Fitting a minibinder to a strand edge on 2'-5' RNA ligase

An exposed strand offers a binder backbone hydrogen bonds, but water can make those too. On this 2'-5' RNA ligase, the strand lies beside nonpolar side chains and loops that mix prolines with charges. The chemical problem is to pair with the backbone, cover the greasy surface and still give the polar groups suitable partners.

The target sequence is: MSQDLYGSTSAWVHPAYQLITADAEQAKQTGGMCALYPRRDFAEALVVEGGEPVEDMHVTLAYFGEDVSDLPADTVARAVASVADQYTHAIEARVMGHAIFNPDGGPTGKFDPCIVYLIGDSQEIGPLRQQIVEACGSVLPNMHKQHEPFIPHCTAAYAIQKLTYTGPIVFDRISIDWAGQHMDFPLLDDNI

The starting binder, 63 residues long, is: KTYILELTFSKDDDGNPKLDIKLLFSDGGSLDEVNEEFLKKNFDIDVSKADEQKVIIIFEVDD

Structure prediction before any mutation:
């Protein structure tokens, strides 16, 4: 049972992963999201061969769609900043396990499988996500529908492989990726 | 104990959220220990507004 779950561990990479990687480098010009980013030392523990680069390790909180060019960027950034300003500390959590998303291409067969770290052991990430969705929704009258249920996760690769890391993870900023631009809103840490 | 679960999020005939949990593997565990309350507590998974989705989760639980 379990060996077929992970597939081959060889250097083979799922064809859709190669396509997504190329598109991400060249076509990341119009979409938008808000996400939590781990402090660099924790992000480094998540990197795997053939996976996402360390600087792209994140937990998506809200997705604003494939094209945000007609949406009010400054207004959304202020909404996110107002939520981030309420935090006086970095968010501590734990990688509790791993998951394969879309193992058979999802309900429509169109989604690429990916292997992810499952993020739990935090009383703050769920409420933060809700605050972000509510704040952005109050200024975006037709905001993109958010995926439910919210399963906090950090994608390691768009190719199925075994992950090993479980343990602590610390998120030190909320960030916006918006039409090819990246903005950080540091979470304040009273203990630095 | 190691668990590998298949979670299928869907809606029933009335449009209410539904979660089906299938035990793919365990080395001594059972579905009695891994229910919706466990998933919410340990993974922050809440089925109250589920879209259609299938995920396979892999984790360990100490006795």
């Amino acid at each position: 049972m379990s060996q077929d779950l992970y597939g081959s561990t060889s250097a083979w990479v799922h064809p859709a992963y190669q396509l997504i990687t190329a598109d991400a480098e060249q076509a990341k010009q119009t979409g938008g999201m808000c996400a939590l980013y781990p402090r660099r030392d924790f992000a480094e523990a998540l990197v795997v061969e053939g996976g996402e680069p360390v600087e792209d390790m994140h937990v998506t909180l809200a997705y604003f769609g494939e094209d945000v060019s007609d949406l009010p960027a400054d207004t959304v950034a202020r909404a996110v900043a107002s939520v981030a300003d309420q935090y006086t500390h970095a968010i501590e959590a734990r990688v509790m396990g791993h998951a394969i998303f879309n193992p058979d291409g999802g309900p429509t067969g169109k989604f690429d499988p990916c292997i992810v770290y499952l993020i739990g052991d935090s009383q703050e990430i769920g409420p933060l996500r809700q605050q972000i969705v509510e704040a952005c929704g109050s200024v975006l009258p037709n905001m993109h529908k958010q995926h439910e249920p919210f399963i906090p996760h950090c994608t390691a690769a768009y190719a199925i492989q075994k992950l090993t890391y479980t343990g602590p993870i610390v998120f030190d900023r909320i960030s916006i990726d918006w039409a090819g631009q990246h903005m950080d809103f540091p979470l304040l840490d009273d203990n630095i | 104990k190691t668990y590998i679960l298949e979670l299928t999020f869907s809606k029933d005939d009335d449009g209410n959220p539904k979660l089906d949990i299938k035990l793919l593997f365990s080395d001594g565990g059972s579905l009695d220990e891994v229910n919706e309350e466990f998933l919410k507590k340990n993974f922050d998974i809440d089925v109250s507004k589920a879209d259609e989705q299938k995920v396979i989760i892999i984790f360990e639980v100490d006795d």

All structures and binding effects here come from computation, and none has been measured.

In the starting model, the binder's third strand pairs with the target through backbone hydrogen bonds from I56 to target I100 and from I58 to target H98. Binder F43 covers target M96 and L118, while binder F9 rests on target P149 and I151. Binder D51 and K54 form salt bridges with target K145 and D104, respectively. Each round mutates the parent, meaning the best design so far, and is compared with it.

Round 1 introduces D to I at position 51 and F to L at position 59, which is predicted to lower binding sharply. In the parent, the loop residue D51 pairs with target K145 and hydrogen bonds to the backbone of target E148. Isoleucine has neither a charge nor a polar side chain to offer there. F59, on the third strand, only grazes target M96 and G97. The variant cannot be placed reliably, so losing the polar anchor is a plausible cause but an unproven one.

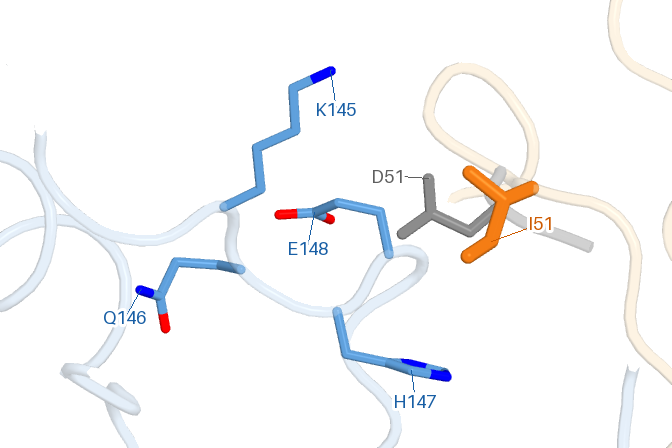
D to I at binder position 51 near target K145, Q146, H147 and E148, with the old side chain gray, the new one orange and target residues blue. The close-ups each come from a single predicted structure, whose polar contacts are dashed; a bond that most other predictions lack is treated as absent in the text.

Round 2 combines D to N at position 44, I to Y at position 56 and F to M at position 59. The bottom line is much poorer predicted binding. The parent's loop residue D44 lies against target P152, and I56 nestles among target L5, I100 and P103. A bulky tyrosine might crowd that spot and disturb the strand pairing, but no dependable complex emerges to show it. The starting design remains the parent.

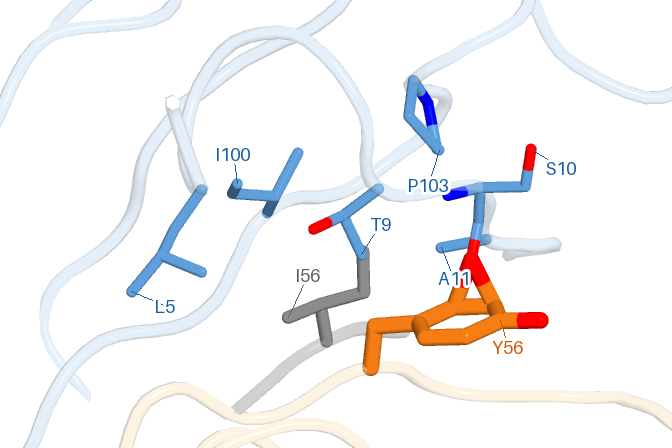
I to Y at binder position 56, with target L5, T9, S10, A11, I100 and P103.

Bearing E to D at position 37, D to G at position 44 and I to L at position 57, the round 3 binder is predicted to bind about as strongly as its parent. Position 37, in the helix, makes no lasting target contact either way. G44 only skims target P149 and F150, and L57 sits more loosely against target A99 and L118 than isoleucine does. Binder Q53 gains a hydrogen bond to the backbone of target E148, which may offset the looser packing. None of these mutations is kept.

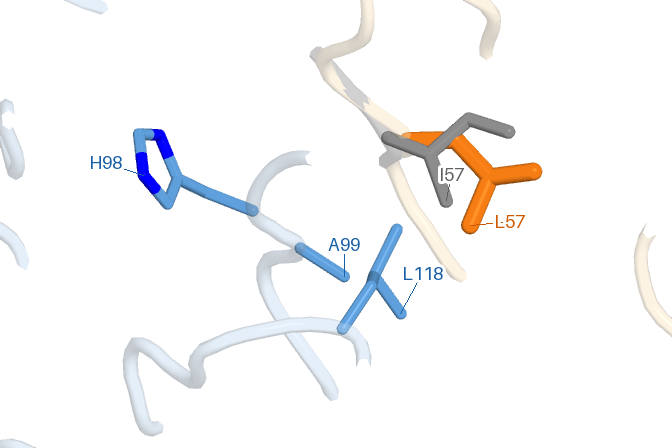
I to L at binder position 57, beside target H98, A99 and L118.

If the binder is given E to D at position 37 and A to D at position 50, as in round 4, it is expected to bind far worse. D37 again stays clear of the target, while D50 gives up the alanine's light touch on target E148 and P149. Since D37 was part of the neutral round 3, suspicion falls on D50, whose carboxylate may be unwelcome between binder D51 and target E148. The pair is dropped.

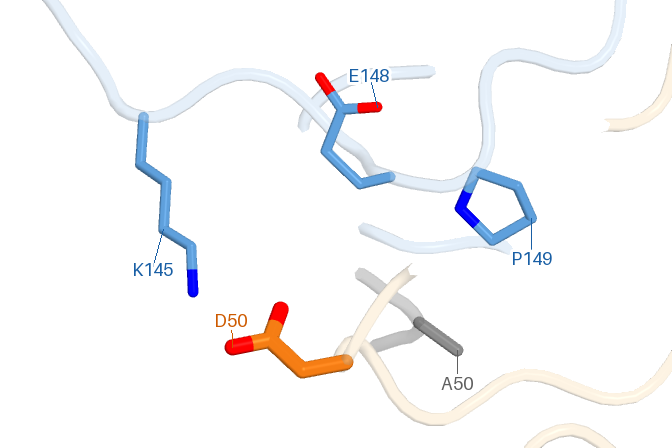
A to D at binder position 50, near target K145, E148 and P149.

Round 5 makes a single mutation, F to I at position 9, and predicted binding is greatly diminished. From the first strand, phenylalanine spans target P149 and I151, whereas isoleucine reaches only P149. Binder I57 also loses its packing against target A99. New contacts from binder A50 and Q53 do not make up for it. The inference is that this patch needs the reach and broad face of the ring, so F9 stays.

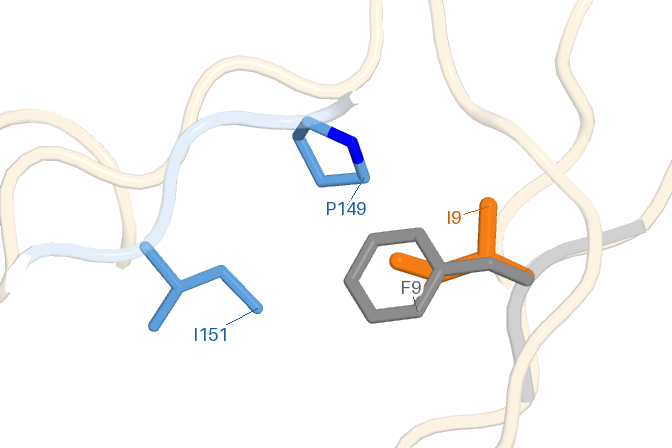
F to I at binder position 9, opposite target P149 and I151.

Round 6 tries I to F at position 57, and the computed verdict is an improved binder. Phenylalanine keeps the third strand's hold on target A99 and L118 and extends to target I151, although binder I45 lets go of that residue. The larger side chain probably fills this nonpolar space more completely. With only one mutation made, F57 earns the credit, and this design becomes the parent.

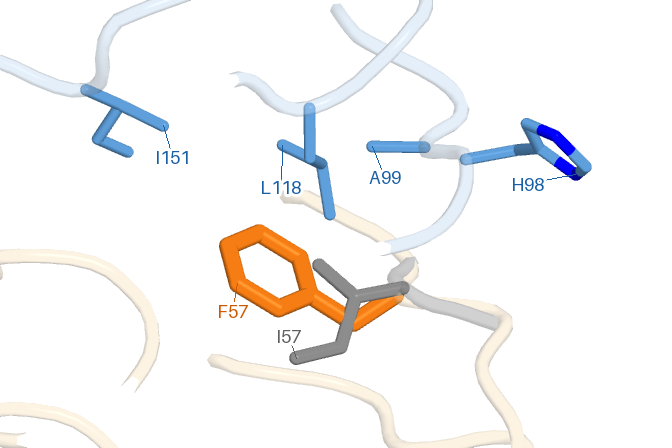
I to F at binder position 57, among target H98, A99, L118 and I151.

Introducing D to N at position 51 and F to Q at position 59 in round 7 is expected to weaken binding severely. Asparagine preserves the hydrogen bonds to the backbone of target E148 but cannot form the salt bridge with target K145. Q59 just brushes target M96. Nearby, binder Q53 trades its hydrogen bond to target H147 for bonds to the target backbone, and I45 replaces F57 on target I151. The lost charge may matter, though either mutation could be responsible, and neither is kept.

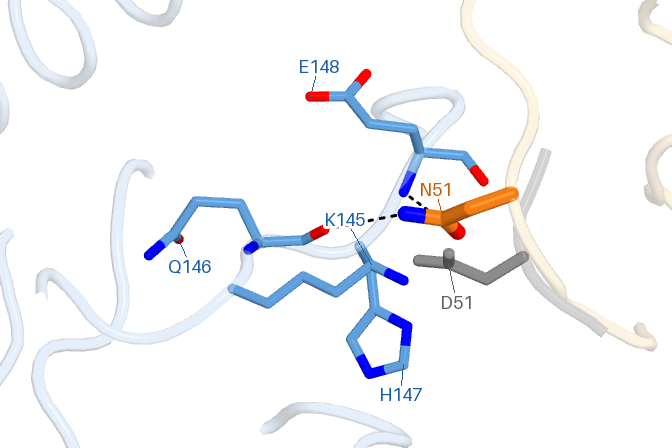
D to N at binder position 51, alongside target K145, Q146, H147 and E148.

Round 8 brings D to Y at position 44, D to F at position 46 and F to Y at position 57. The upshot is far poorer predicted binding, with no trustworthy placement on the target. Both aspartates are loop residues at the fringe of the interface, where large rings may not fit. Tyrosine at 57 would also carry a hydroxyl toward target A99, L118 and I151, whose side chains cannot hydrogen bond to it. These explanations cannot be separated, and the parent stands.

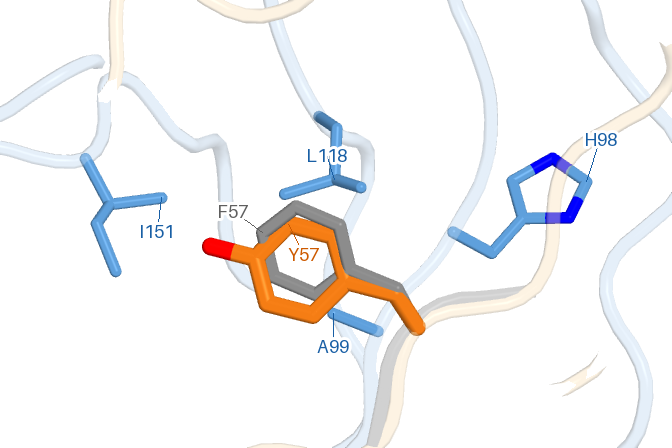
F to Y at binder position 57, with the variant laid onto the parent's pose near target H98, A99, L118 and I151.

With G to D at position 28 and E to Y at position 52, the round 9 binder is modelled to bind more strongly. Loop position 28 stays off the target. At loop position 52, glutamate hardly reaches target P107, but tyrosine settles against it, and aromatic rings are good partners for proline. That makes Y52 the likelier contributor, although it is not tested alone. Target I151 meanwhile passes from binder F57 back to I45. Both mutations enter the new parent.

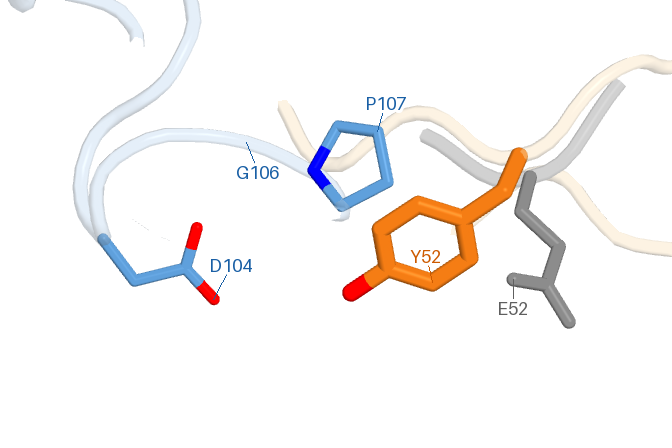
E to Y at binder position 52, near target D104, G106 and P107.

Given F to W at position 59 in round 10, the binder is predicted to bind worse. Tryptophan grazes target M96 and G97 just as phenylalanine does, and binder D51 adds some packing against target H147. The contacts do not explain the decline. Still, this mutation stands alone, so position 59 matters more than its faint contact suggests, and F59 is retained.

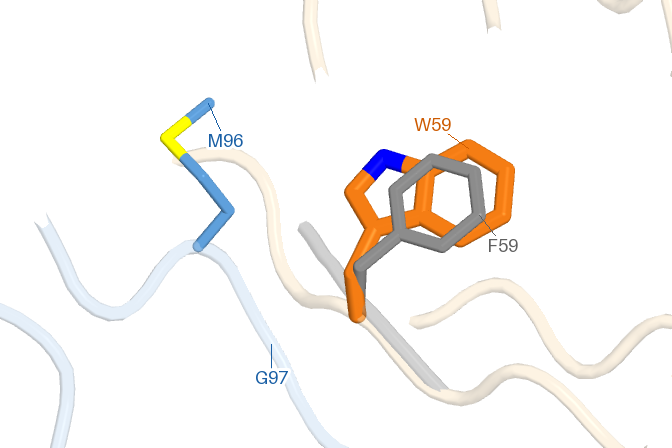
F to W at binder position 59, next to target M96 and G97.

The round 11 mutant carries K to R at position 54 and F to S at position 59, and its predicted binding falls steeply. Arginine keeps the salt bridge to target D104 but loses the lysine's packing on target P103 and its backbone hydrogen bond to target N102. S59 has no consistent target contact. Preserving the charge is not enough in this combination, though serine may share the blame. The parent is unchanged.

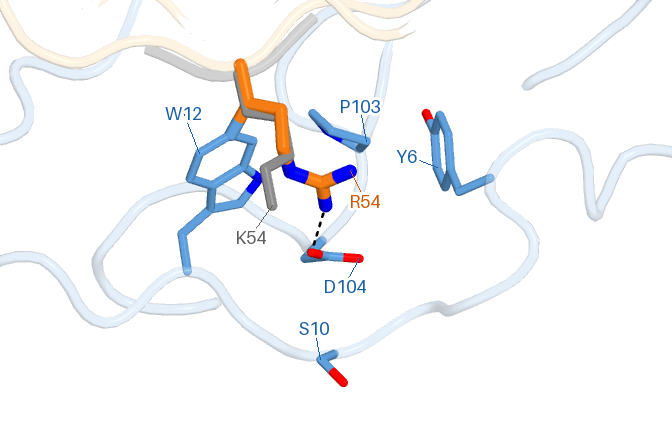
K to R at binder position 54, with the old binder laid onto the new pose near target Y6, S10, W12, P103 and D104.

For round 12, with D to N at position 51 and Y to A at position 52, the prediction is an impaired binder. N51 keeps its backbone pairing with target E148 but loses the other hydrogen bond there and the salt bridge to target K145. Alanine is too short to reach target P107. Binder F57 regains target I151, apparently too little compensation. The result fits useful roles for D51 and Y52 without separating them, and both are retained.

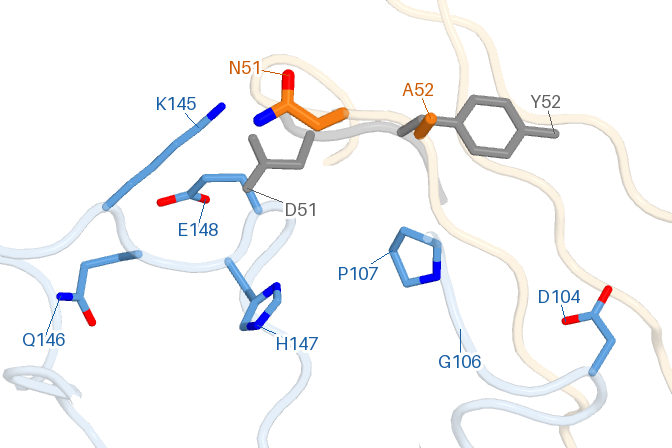
D to N at binder position 51 and Y to A at position 52, with target D104, G106, P107, K145, Q146, H147 and E148.

Round 13 introduces E to D at position 33, D to G at position 44 and A to S at position 50, which together are predicted to raise binding. All lie in loops. Position 33 remains away from the target, G44 lightly touches target F150 and P152, and S50 skims target E148 and P149 as alanine does. No new contact accounts for the gain. Glycine might relax the loop, but it also appeared in the neutral round 3. All three mutations pass into the new parent.

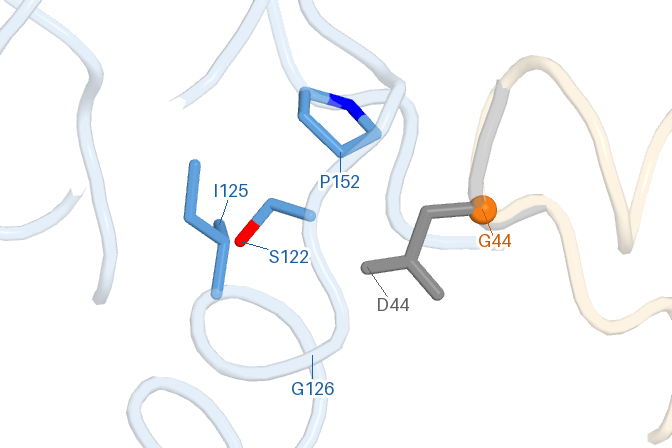
D to G at binder position 44, near target S122, I125, G126 and P152.

Round 14 pairs K to D at position 49 with F to I at position 57, and predicted binding is essentially unaffected. Loop residue 49 still lies against target E148 despite its reversed charge. I57 covers target A99 and L118 as the ring does, while binder I56 loses its packing on target I100. The advantage of F57 in round 6 may therefore depend on its surroundings, or D49 may mask its loss. The parent stays.

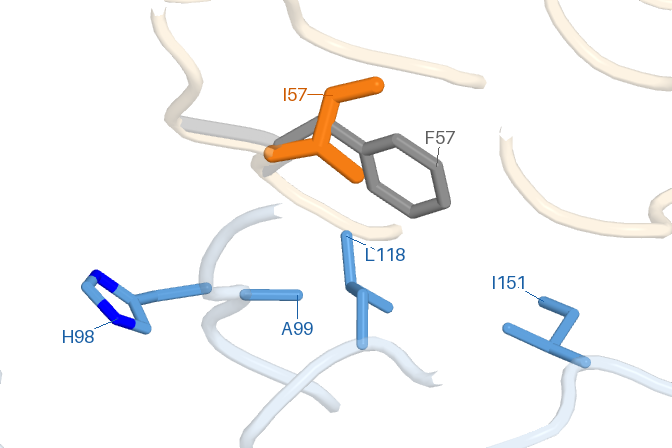
F to I at binder position 57, facing target H98, A99, L118 and I151.

Bearing F to I at position 9, S to T at position 50 and K to L at position 54, the round 15 binder is expected to bind much less strongly. I9 again misses target I151. Leucine gives up target D104 and P103 and merely brushes target H14, while T50 packs against target P149. The whole binder shifts: Y52 moves onto target H147, E148 and P149, Q53 leaves target H147, and I56 loses its backbone bond to target I100. I9 was costly alone in round 5, and the missing salt bridge probably adds to the damage. The variant is set aside.

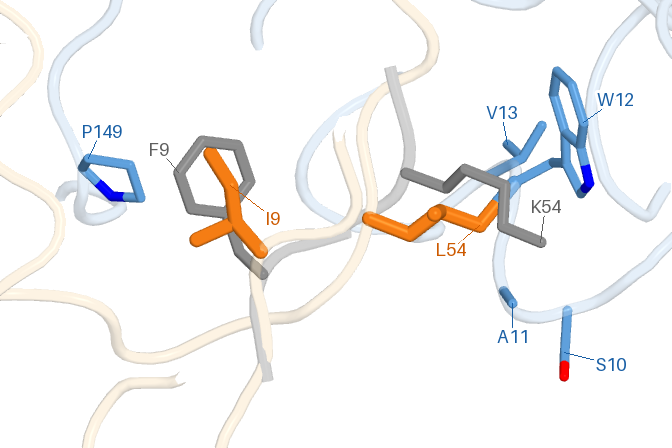
K to L at binder position 54 and F to I at position 9, with the old binder laid onto the new pose near target S10, A11, W12, V13 and P149.

The best design overall comes from round 13. It has a confidently modelled interface and is predicted to bind far better than the start, carrying D28, D33, G44, S50, Y52 and F57.

Its sequence is: KTYILELTFSKDDDGNPKLDIKLLFSDDGSLDDVNEEFLKKNFGIDVSKSDYQKVIFIFEVDD

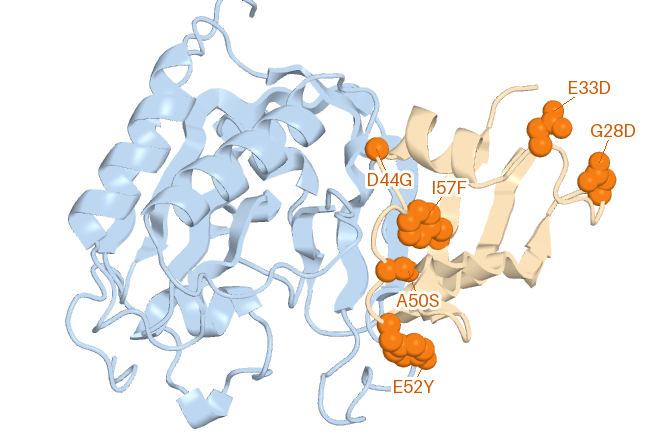
The whole final complex, with the target pale blue, the binder pale orange and side chains that differ from the start shown as orange spheres.

For this target, the predictions favor a strand that pairs with target H98 and I100 through binder I58 and I56, flanked by nonpolar packing. Phenylalanine at binder position 9, covering target P149 and I151, has the clearest support. Phenylalanine also suits position 57 over target A99 and L118, though isoleucine can serve, and it beats tryptophan at 59. Binder F43, I45 and V55 supply further packing but are never varied.

Around that core, and on the evidence of combined mutations, the models favor aspartate at binder position 51 for target K145, lysine at 54 for target D104 and P103, tyrosine at 52 for target P107, and small, uncharged residues at 44 and 50. They argue against shrinking F9, replacing F59 or removing either salt bridge, and more tentatively against aspartate at 50 or tyrosine at 56 or 57.